# Changing a nanobody's contacts with a DUF7907 protein

The target, a DUF7907 domain-containing protein from the fungus Friedmanniomyces, poses a mixed chemical problem. Its site combines strands and loops, with greasy side chains, charges and exposed backbone close together. A binder has to cover the nonpolar surface while finding partners for the polar groups it takes out of water.

Target sequence: MKSIATLCLTLLAFAIGSHAQDYNQSASFYLNLLSSDPYLNGTGLVPCHTGAAIENLCSAAILNQTQALYGPFQFNTSTEAATANTPNSTAGQMGVLTYLLRGSNFNESEALRMDFGYTSNMANPFFMPGNEELMVAFDSNDQLNLPVYTDTGYAPLYRWYLCNNSYYYKYRSIAWVIGSGAPDDASCCPVGIYRTWV

Starting nanobody (VHH): QVQLVESGGGLVQAGGSLRLSCTASGRTSGILAMAWFRQAPGKEREFLATVSWSGGSTYYMDSVKGRFTISRDKGKNTVYLQMDSLKPEDTAVYYCTAEVLTRTLIEYWGQGTQVTVSS

Modelled complex:
């Protein structure tokens, strides 16, 4: 049946053009805080150790003693634009935020993910190797957002907060608020996150 | 891939109470939060309250705080809005929403249920 053969060729062409190895990686960049607090505004965000090959996104001031881990970030976008041609979208193109963890004899690319709280409305972005990457975007002002698809198209959400985190060390780290509203944790302050090119 | 069906709307006298329900069906495993909005004739949609799905944390707009209570039953994939001390200005179509994350975030909307508060 020609329809089955045509469908197979269509699926093969799509798979060839859109498999995971067809991402376009950006130049390297740093991440910085946008804050109404002048002591935080413009300061850096870096990966901070939380477990074996697991890093949160932390205020750089806490990590001065671990400067050797200050690797820049990259942004990987599909060669097929996932948010392209969305009318009136200001979120930017969707992609995966990555950080290269350097070892003595190897390097490991780690992708941004979310750890959703079971007892709170907070989620914690973290970096880890493997699947299930979170799709994020940078807007036209290079601000990081999590796009949401609505009945009117894609729109950016900017629900980032800088919060106290004491699971291993006392960090100030980025969190995301689940849903519309204020964070459960009183230590949190609202922040923006923007990239600056190396 | 997620459908939301509201129920429990109707006509009620000022000072009365109603309980709205909204049940999610389909691919519901990625629900992060559910919320209630309303839209009165000629007005913009108004956010009212939200509950985080796993944590059960609630948030209310000042216009309904103390009168409305949001809750959820995860086993039934259902969110509720208990509306007490109803006023004529609460007359609106009430919409349920769900934020669902897989790799991307999608906000689903129900069809709405009419609430009419007579003086």
């Amino acid at each position: 049946m020609k329809s089955i053969a045509t469908l197979c060729l269509t699926l093969l062409a799509f798979a060839i053009g859109s498999h995971a190895q067809d991402y376009n990686q950006s130049a390297s960049f740093y991440l910085n805080l946008l804050s109404s607090d002048p002591y935080l505004n413009g300061t850096g965000l870096v990966p901070c150790h939380t477990g074996a090959a697991i890093e949160n996104l932390c205020s750089a001031a806490i990590l001065n003693q671990t400067q050797a881990l200050y690797g820049p970030f990259q942004f990987n976008t599909s060669t097929e634009a996932a948010t392209a041609n969305t009318p009136n979208s200001t979120a930017g193109q969707m992609g995966v935020l990555t950080y290269l963890l350097r070892g003595s004899n190897f390097n490991e690319s780690e992708a941004l993910r979310m750890d959703f709280g079971y007892t709170s409305n907070m989620a914690n972005p973290f970096f880890m190797p493997g699947n299930e990457e979170l799709m994020v975007a940078f807007d036209s002002n290079d601000q990081l957002n999590l796009p949401v698809y609505t009945d009117t198209g894609y729109a950016p959400l900017y629900r980032w907060y800088l919060c106290n985190n004491s699971y291993y060390y006392k960090y100030r780290s980025i969190a995301w608020v689940i849903g519309s509203g204020a964070p459960d944790d009183a230590s949190c302050c609202p922040v923006g996150i923007y990239r600056t090119w190396v | 891939q997620v459908q939301l069906v509201e129920s429990g709307g109707g006509l009620v006298q000022a000072g009365g109470s109603l309980r709205l329900s909204c049940t999610a069906s389909g691919r519901t495993s990625g629900i992060l939060a559910m919320a209630w909005f309303r839209q009165a004739p000629g007005k913009e949609r108004e956010f009212l309250a939200t509950v985080s799905w796993s944590g059960g944390s609630t948030y209310y707009m000042d216009s309904v705080k103390g009168r409305f209570t949001i809750s959820r039953d995860k086993g039934k994939n259902t969110v509720y809005l208990q509306m007490d001390s109803l006023k004529p200005e609460d007359t609106a179509v009430y919409y349920c929403t769900a934020e669902v994350l897989t790799r991307t975030l999608i906000e689903y909307w129900g069809q709405g249920t009419q609430v009419t508060v007579s003086s």

All structures and binding effects here are computed, and none is measured. Residues are numbered sequentially along each chain, without an antibody scheme. Each mutant is made from, and compared with, the best design so far, called the baseline.

## E99D

Glu99, in the binder's CDR3, forms a salt bridge with target Arg159. The change to aspartate keeps the charge and removes one methylene group. The predicted effect is a far looser hold on the target.

The mutant cannot be placed reliably, so there are no new contacts to read. Plausibly, the shorter side chain leaves its carboxylate out of reach of the arginine. Glu99 stays.

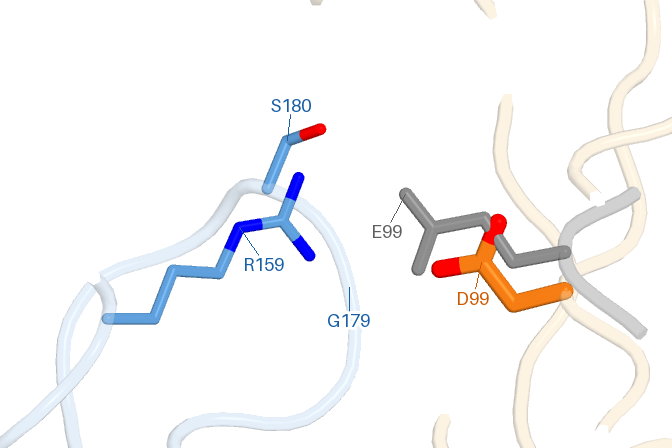
E99D beside target Arg159, Gly179 and Ser180, with the old side chain in gray, the new one in orange and target residues in blue. Throughout, dashed lines are the polar contacts of just the one model drawn; the discussion ignores those that don't recur across predictions.

## L105H

Binder Leu105, also in CDR3, rests against Leu146 and Val148 on a target strand, and its backbone hydrogen-bonds to that of target Tyr149. One would expect the L105H mutant to bind far more weakly than the baseline.

No dependable bound structure emerges. A polar imidazole ring is probably a poor partner for these aliphatic side chains. The change is dropped.

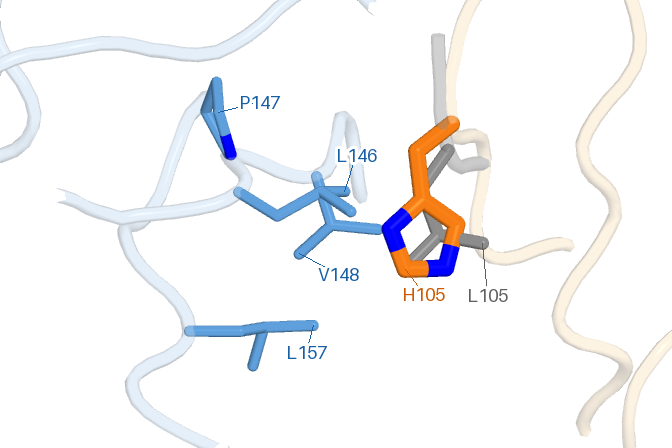
L105H with target Leu146, Pro147, Val148 and Leu157.

## L105W

Tryptophan offers a large aromatic surface where binder Leu105 meets target Leu146 and Val148. When L105W is introduced, the complex is predicted to be much weaker.

Again the binder's placement is uncertain. Taken with histidine, this suggests that the spot selects for size and shape as well as hydrophobicity. Leucine remains.

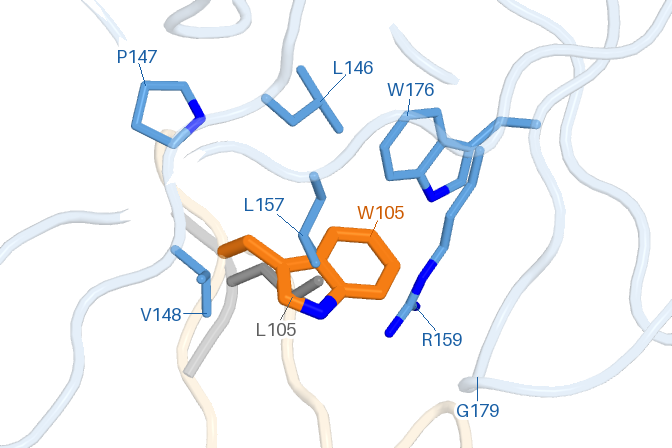
L105W among target residues including Leu146, Val148, Leu157 and Trp176.

## S54M

Ser54, in the binder's CDR2, only grazes target Gly117 and Tyr118. The change is to methionine, and the computed effect is a tighter hold.

Met54 lies against Tyr118. Its long, flexible thioether side chain likely covers aromatic surface that serine is too short to use. S54M joins the baseline.

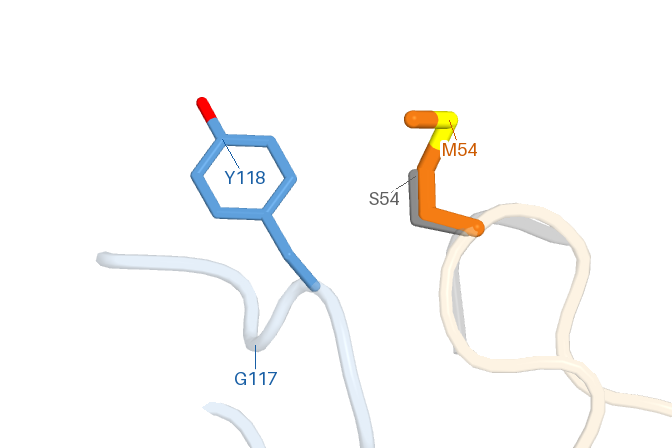
S54M next to target Gly117 and Tyr118.

## L32M and S52Q

Binder Leu32, in CDR1, contacts target Phe116, while binder Ser52, in CDR2, contacts target Asn121. A mutant carrying both L32M and S52Q is expected to bind more weakly than the baseline.

Met32 still meets Phe116. Gln52 hydrogen-bonds to the backbone of target Gly117 and touches Ser120, Asn121 and Ile178. Binder Glu99 and Arg103 gain hydrogen bonds to the target backbone, but binder Ser57 loses contact with Asn121. These mostly added contacts do not explain the result, and neither change can be blamed alone. Both are discarded.

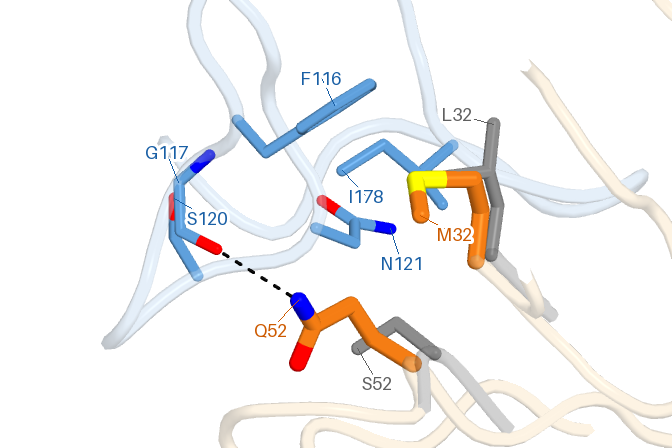
L32M and S52Q with target Phe116, Gly117, Ser120, Asn121 and Ile178.

## A33E

Ala33, in the binder's CDR1, makes only glancing contact with target Ile178 and Gly179. With A33E in place, the modelled complex is weaker.

Glu33 presses against Gly179, and binder Arg103 gains a hydrogen bond to the backbone of target Glu133. The new carboxylate finds no salt bridge, so the cost of shedding its water may go unpaid. Alanine is kept.

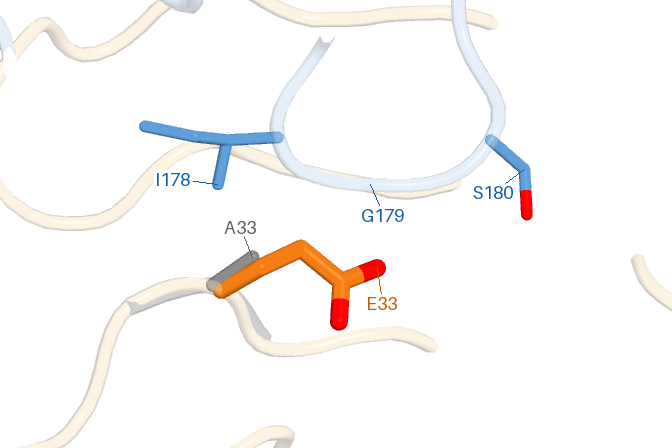
A33E near target Ile178, Gly179 and Ser180.

## S52G

This change removes the side chain of binder Ser52, the residue lying against target Asn121. The predicted effect on the binder's hold is to loosen it.

Gly52 has no consistent target contact, and binder Ser57 also loses its contact with Asn121. New interactions from binder Glu99, Arg103 and Trp109 apparently do not compensate. Serine may help seat this part of CDR2, and it stays.

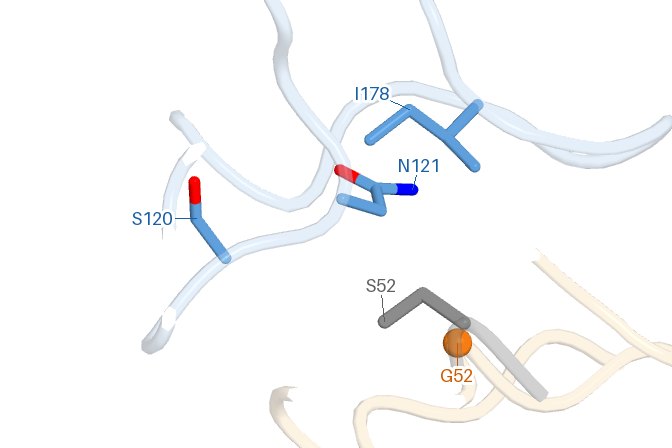
S52G with target Ser120, Asn121 and Ile178.

## G55A

Gly55, in the binder's CDR2, shares a backbone hydrogen bond with target Tyr118. Compared with the baseline, one would expect the G55A mutant to bind more tightly.

In place of that bond, Ala55 nestles against target Thr119 and Ser120. Binder Ser57 gains close contact with target Asp184, and binder Arg103 bonds to the backbone of target Glu133. The methyl group may fill a small gap or stiffen the loop. The baseline now carries S54M and G55A.

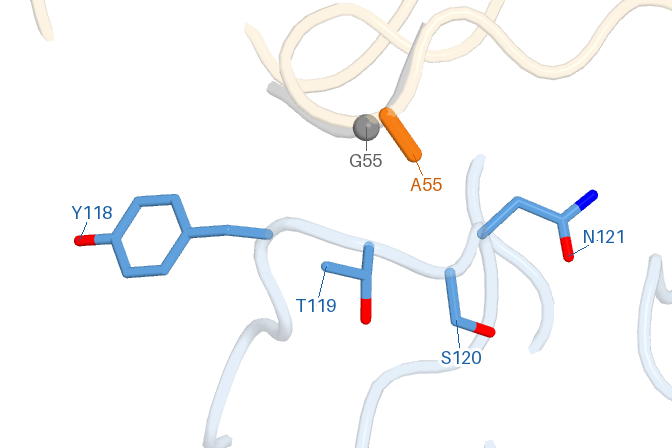
G55A beside target Tyr118, Thr119, Ser120 and Asn121.

## R103V and L105I

In this baseline, CDR3 Arg103 forms a salt bridge with target Glu133, hydrogen-bonds to that residue's backbone and to target Tyr23, and meets target Met135 through both packing and a backbone hydrogen bond. Binder Leu105 covers target Leu146 and Val148. When R103V and L105I are introduced together, the predicted complex is far weaker.

Val103 keeps the Met135 interactions and touches target Leu9, but loses the links to Glu133 and Tyr23. Ile105 retains Val148 and the backbone bond to target Tyr149, but loses Leu146. Neighbouring CDR3 contacts shift too. Either change could be responsible, and neither is kept.

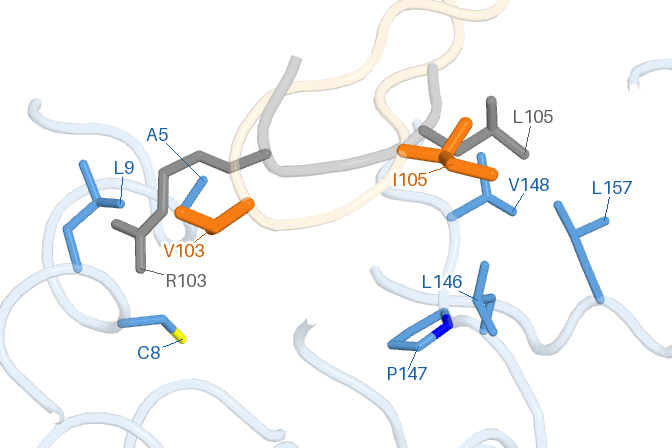
R103V and L105I with target residues including Leu9, Leu146, Pro147 and Val148.

## S52H and R103I

Here histidine replaces binder Ser52, beside target Asn121, and isoleucine replaces binder Arg103, the partner of target Tyr23, Glu133 and Met135. Their combined effect is computed to be a much looser hold.

His52 touches target Ser120, Asn121 and Ile178 and bonds to the Ser120 backbone, while binder Ser57 loses packing with Asn121 and Asp184. Ile103 merely brushes Met135. Losing arginine's polar contacts is a likely cause, though histidine may contribute. The baseline is unchanged.

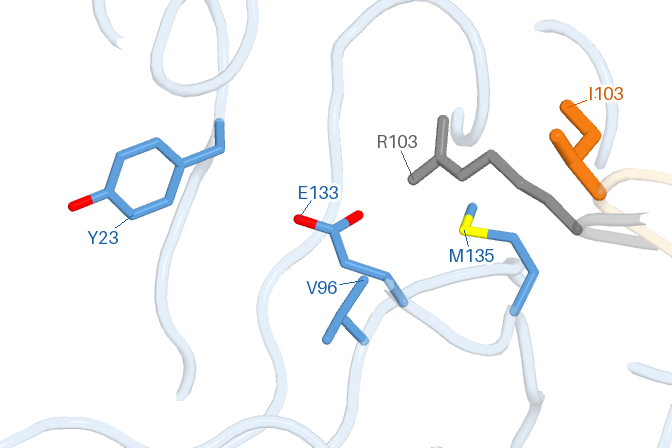
R103I with target Tyr23, Val96, Glu133 and Met135.

## E99Q

Glutamine matches the length of binder Glu99 but presents a neutral amide where the carboxylate pairs with target Arg159. The E99Q mutant is expected to bind far more weakly than the baseline.

The salt bridge disappears, and Gln99 only skims target Leu157 and Gly179. Together with E99D, this implies that the position needs both charge and reach. Glutamate is retained.

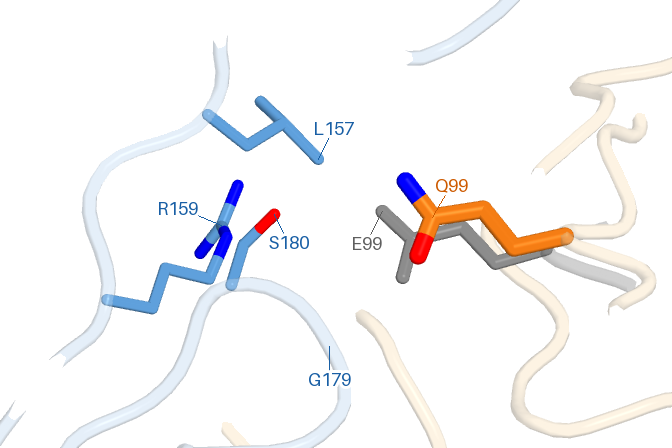
E99Q with target Leu157, Arg159, Gly179 and Ser180.

## R103N

Binder Arg103, which engages target Tyr23, Glu133 and Met135, now changes alone to the shorter, neutral asparagine. With R103N, the complex is predicted to be much weaker.

Asn103 preserves only the backbone bond to Met135. This mutant isolates the position and suggests that backbone pairing is insufficient without the long, positive side chain. Arginine stays.

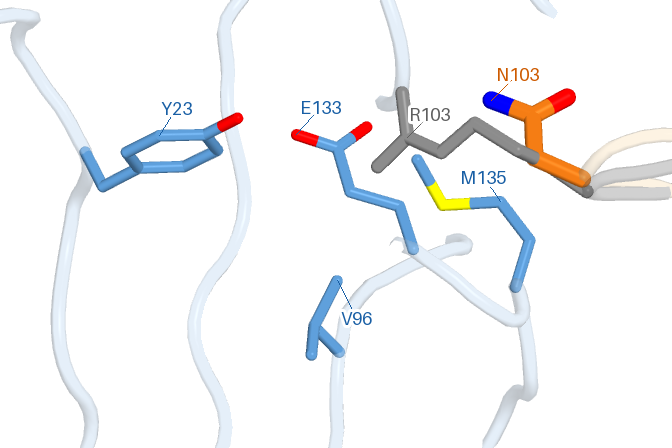
R103N near target Tyr23, Val96, Glu133 and Met135.

## L32Y and I106G

Binder Leu32 leans on target Phe116, and binder Ile106, in CDR3, on target Tyr149. The changes are L32Y and I106G, and their predicted effect is a tighter hold.

Tyr32 keeps Phe116, reaches target Ile178 and hydrogen-bonds to the backbone of target Asp115, whereas Gly106 hardly meets the target. Binder Ser52, Met54 and Leu101 gain contacts with target Ile178, Phe116 and Met114, respectively. Some contacts lapse, including binder Leu101 with target Leu134 and binder Arg103 with target Tyr23.

Tyrosine's ring and hydroxyl offer a tempting explanation, but glycine might also let CDR3 settle differently, so the credit cannot be divided. Both changes enter the baseline.

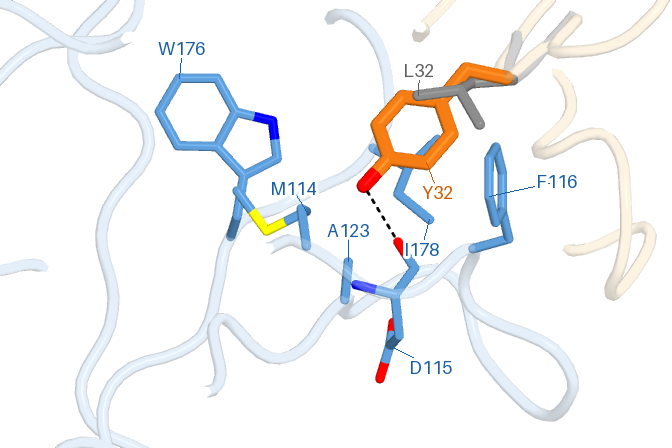
L32Y among target residues including Met114, Asp115, Phe116 and Ile178.

## L105E

This change puts a carboxylate where binder Leu105 contacts target Leu146 and Val148. One would expect the L105E mutant to bind far more weakly than the baseline.

Its bound arrangement is unresolved. Burying a charge against aliphatic side chains is probably costly, consistent with a preference for leucine's nonpolar shape. The change is not adopted.

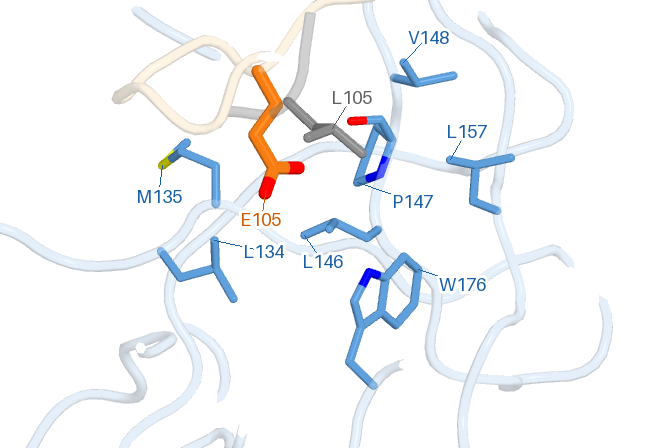
L105E laid onto the baseline's pose, with target residues including Leu146, Val148 and Leu157.

## E99D in the Tyr32 background

Binder Glu99 still pairs with target Arg159, now in a design with changes in every CDR. When E99D is introduced here, the modelled complex is far weaker.

As before, no trustworthy placement results. The apparent need for glutamate's reach persists despite the surrounding changes, and Glu99 remains.

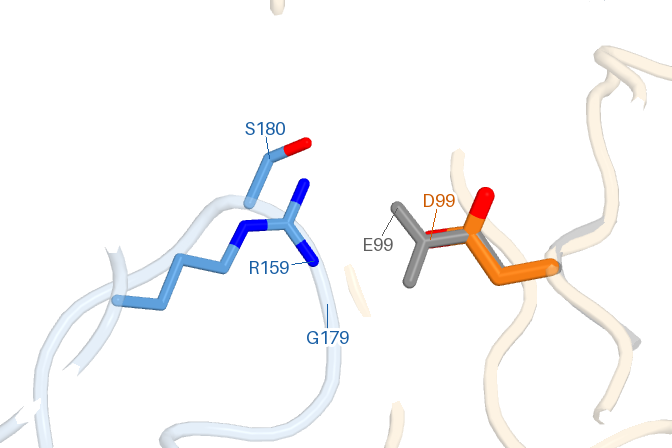
E99D laid onto the baseline's pose, with target Arg159, Gly179 and Ser180.

## The design with L32Y, S54M, G55A and I106G

The best design overall carries these four changes. It is predicted to bind far better than the starting nanobody, and its interface is modelled with confidence.

Final sequence: QVQLVESGGGLVQAGGSLRLSCTASGRTSGIYAMAWFRQAPGKEREFLATVSWMAGSTYYMDSVKGRFTISRDKGKNTVYLQMDSLKPEDTAVYYCTAEVLTRTLGEYWGQGTQVTVSS

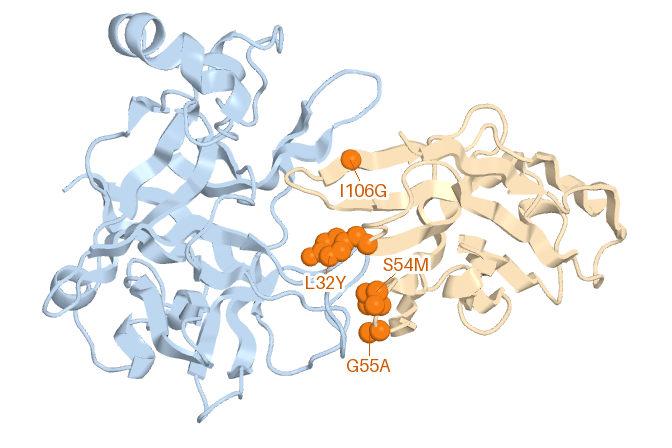
The whole final complex, with the target in pale blue, the binder in pale orange and side chains that differ from the start as orange spheres.

## What this target wants from a binder

The predictions favor preserving the core of CDR3: Glu99 for a negative charge that reaches target Arg159, Arg103 for a long positive side chain beside target Glu133 and Met135, and Leu105 for an aliphatic fit against target Leu146 and Val148. Backbone hydrogen bonds to target Met135 and Tyr149 accompany these contacts.

Around that core, they favor fuller coverage of the target loop from Asp115 to Asn121. In the binder, this means a flexible hydrophobic methionine at 54, a small alanine at 55 and serine retained at 52. Tyrosine at 32 is favored together with glycine at 106.

They argue against shortening or neutralizing binder Glu99, replacing Arg103 with a short neutral residue, putting a ring or an acid at 105, placing an acid at 33, or removing the side chain at 52. Extra contacts alone are a poor guide, since several mutants gain them and are still predicted to bind more weakly.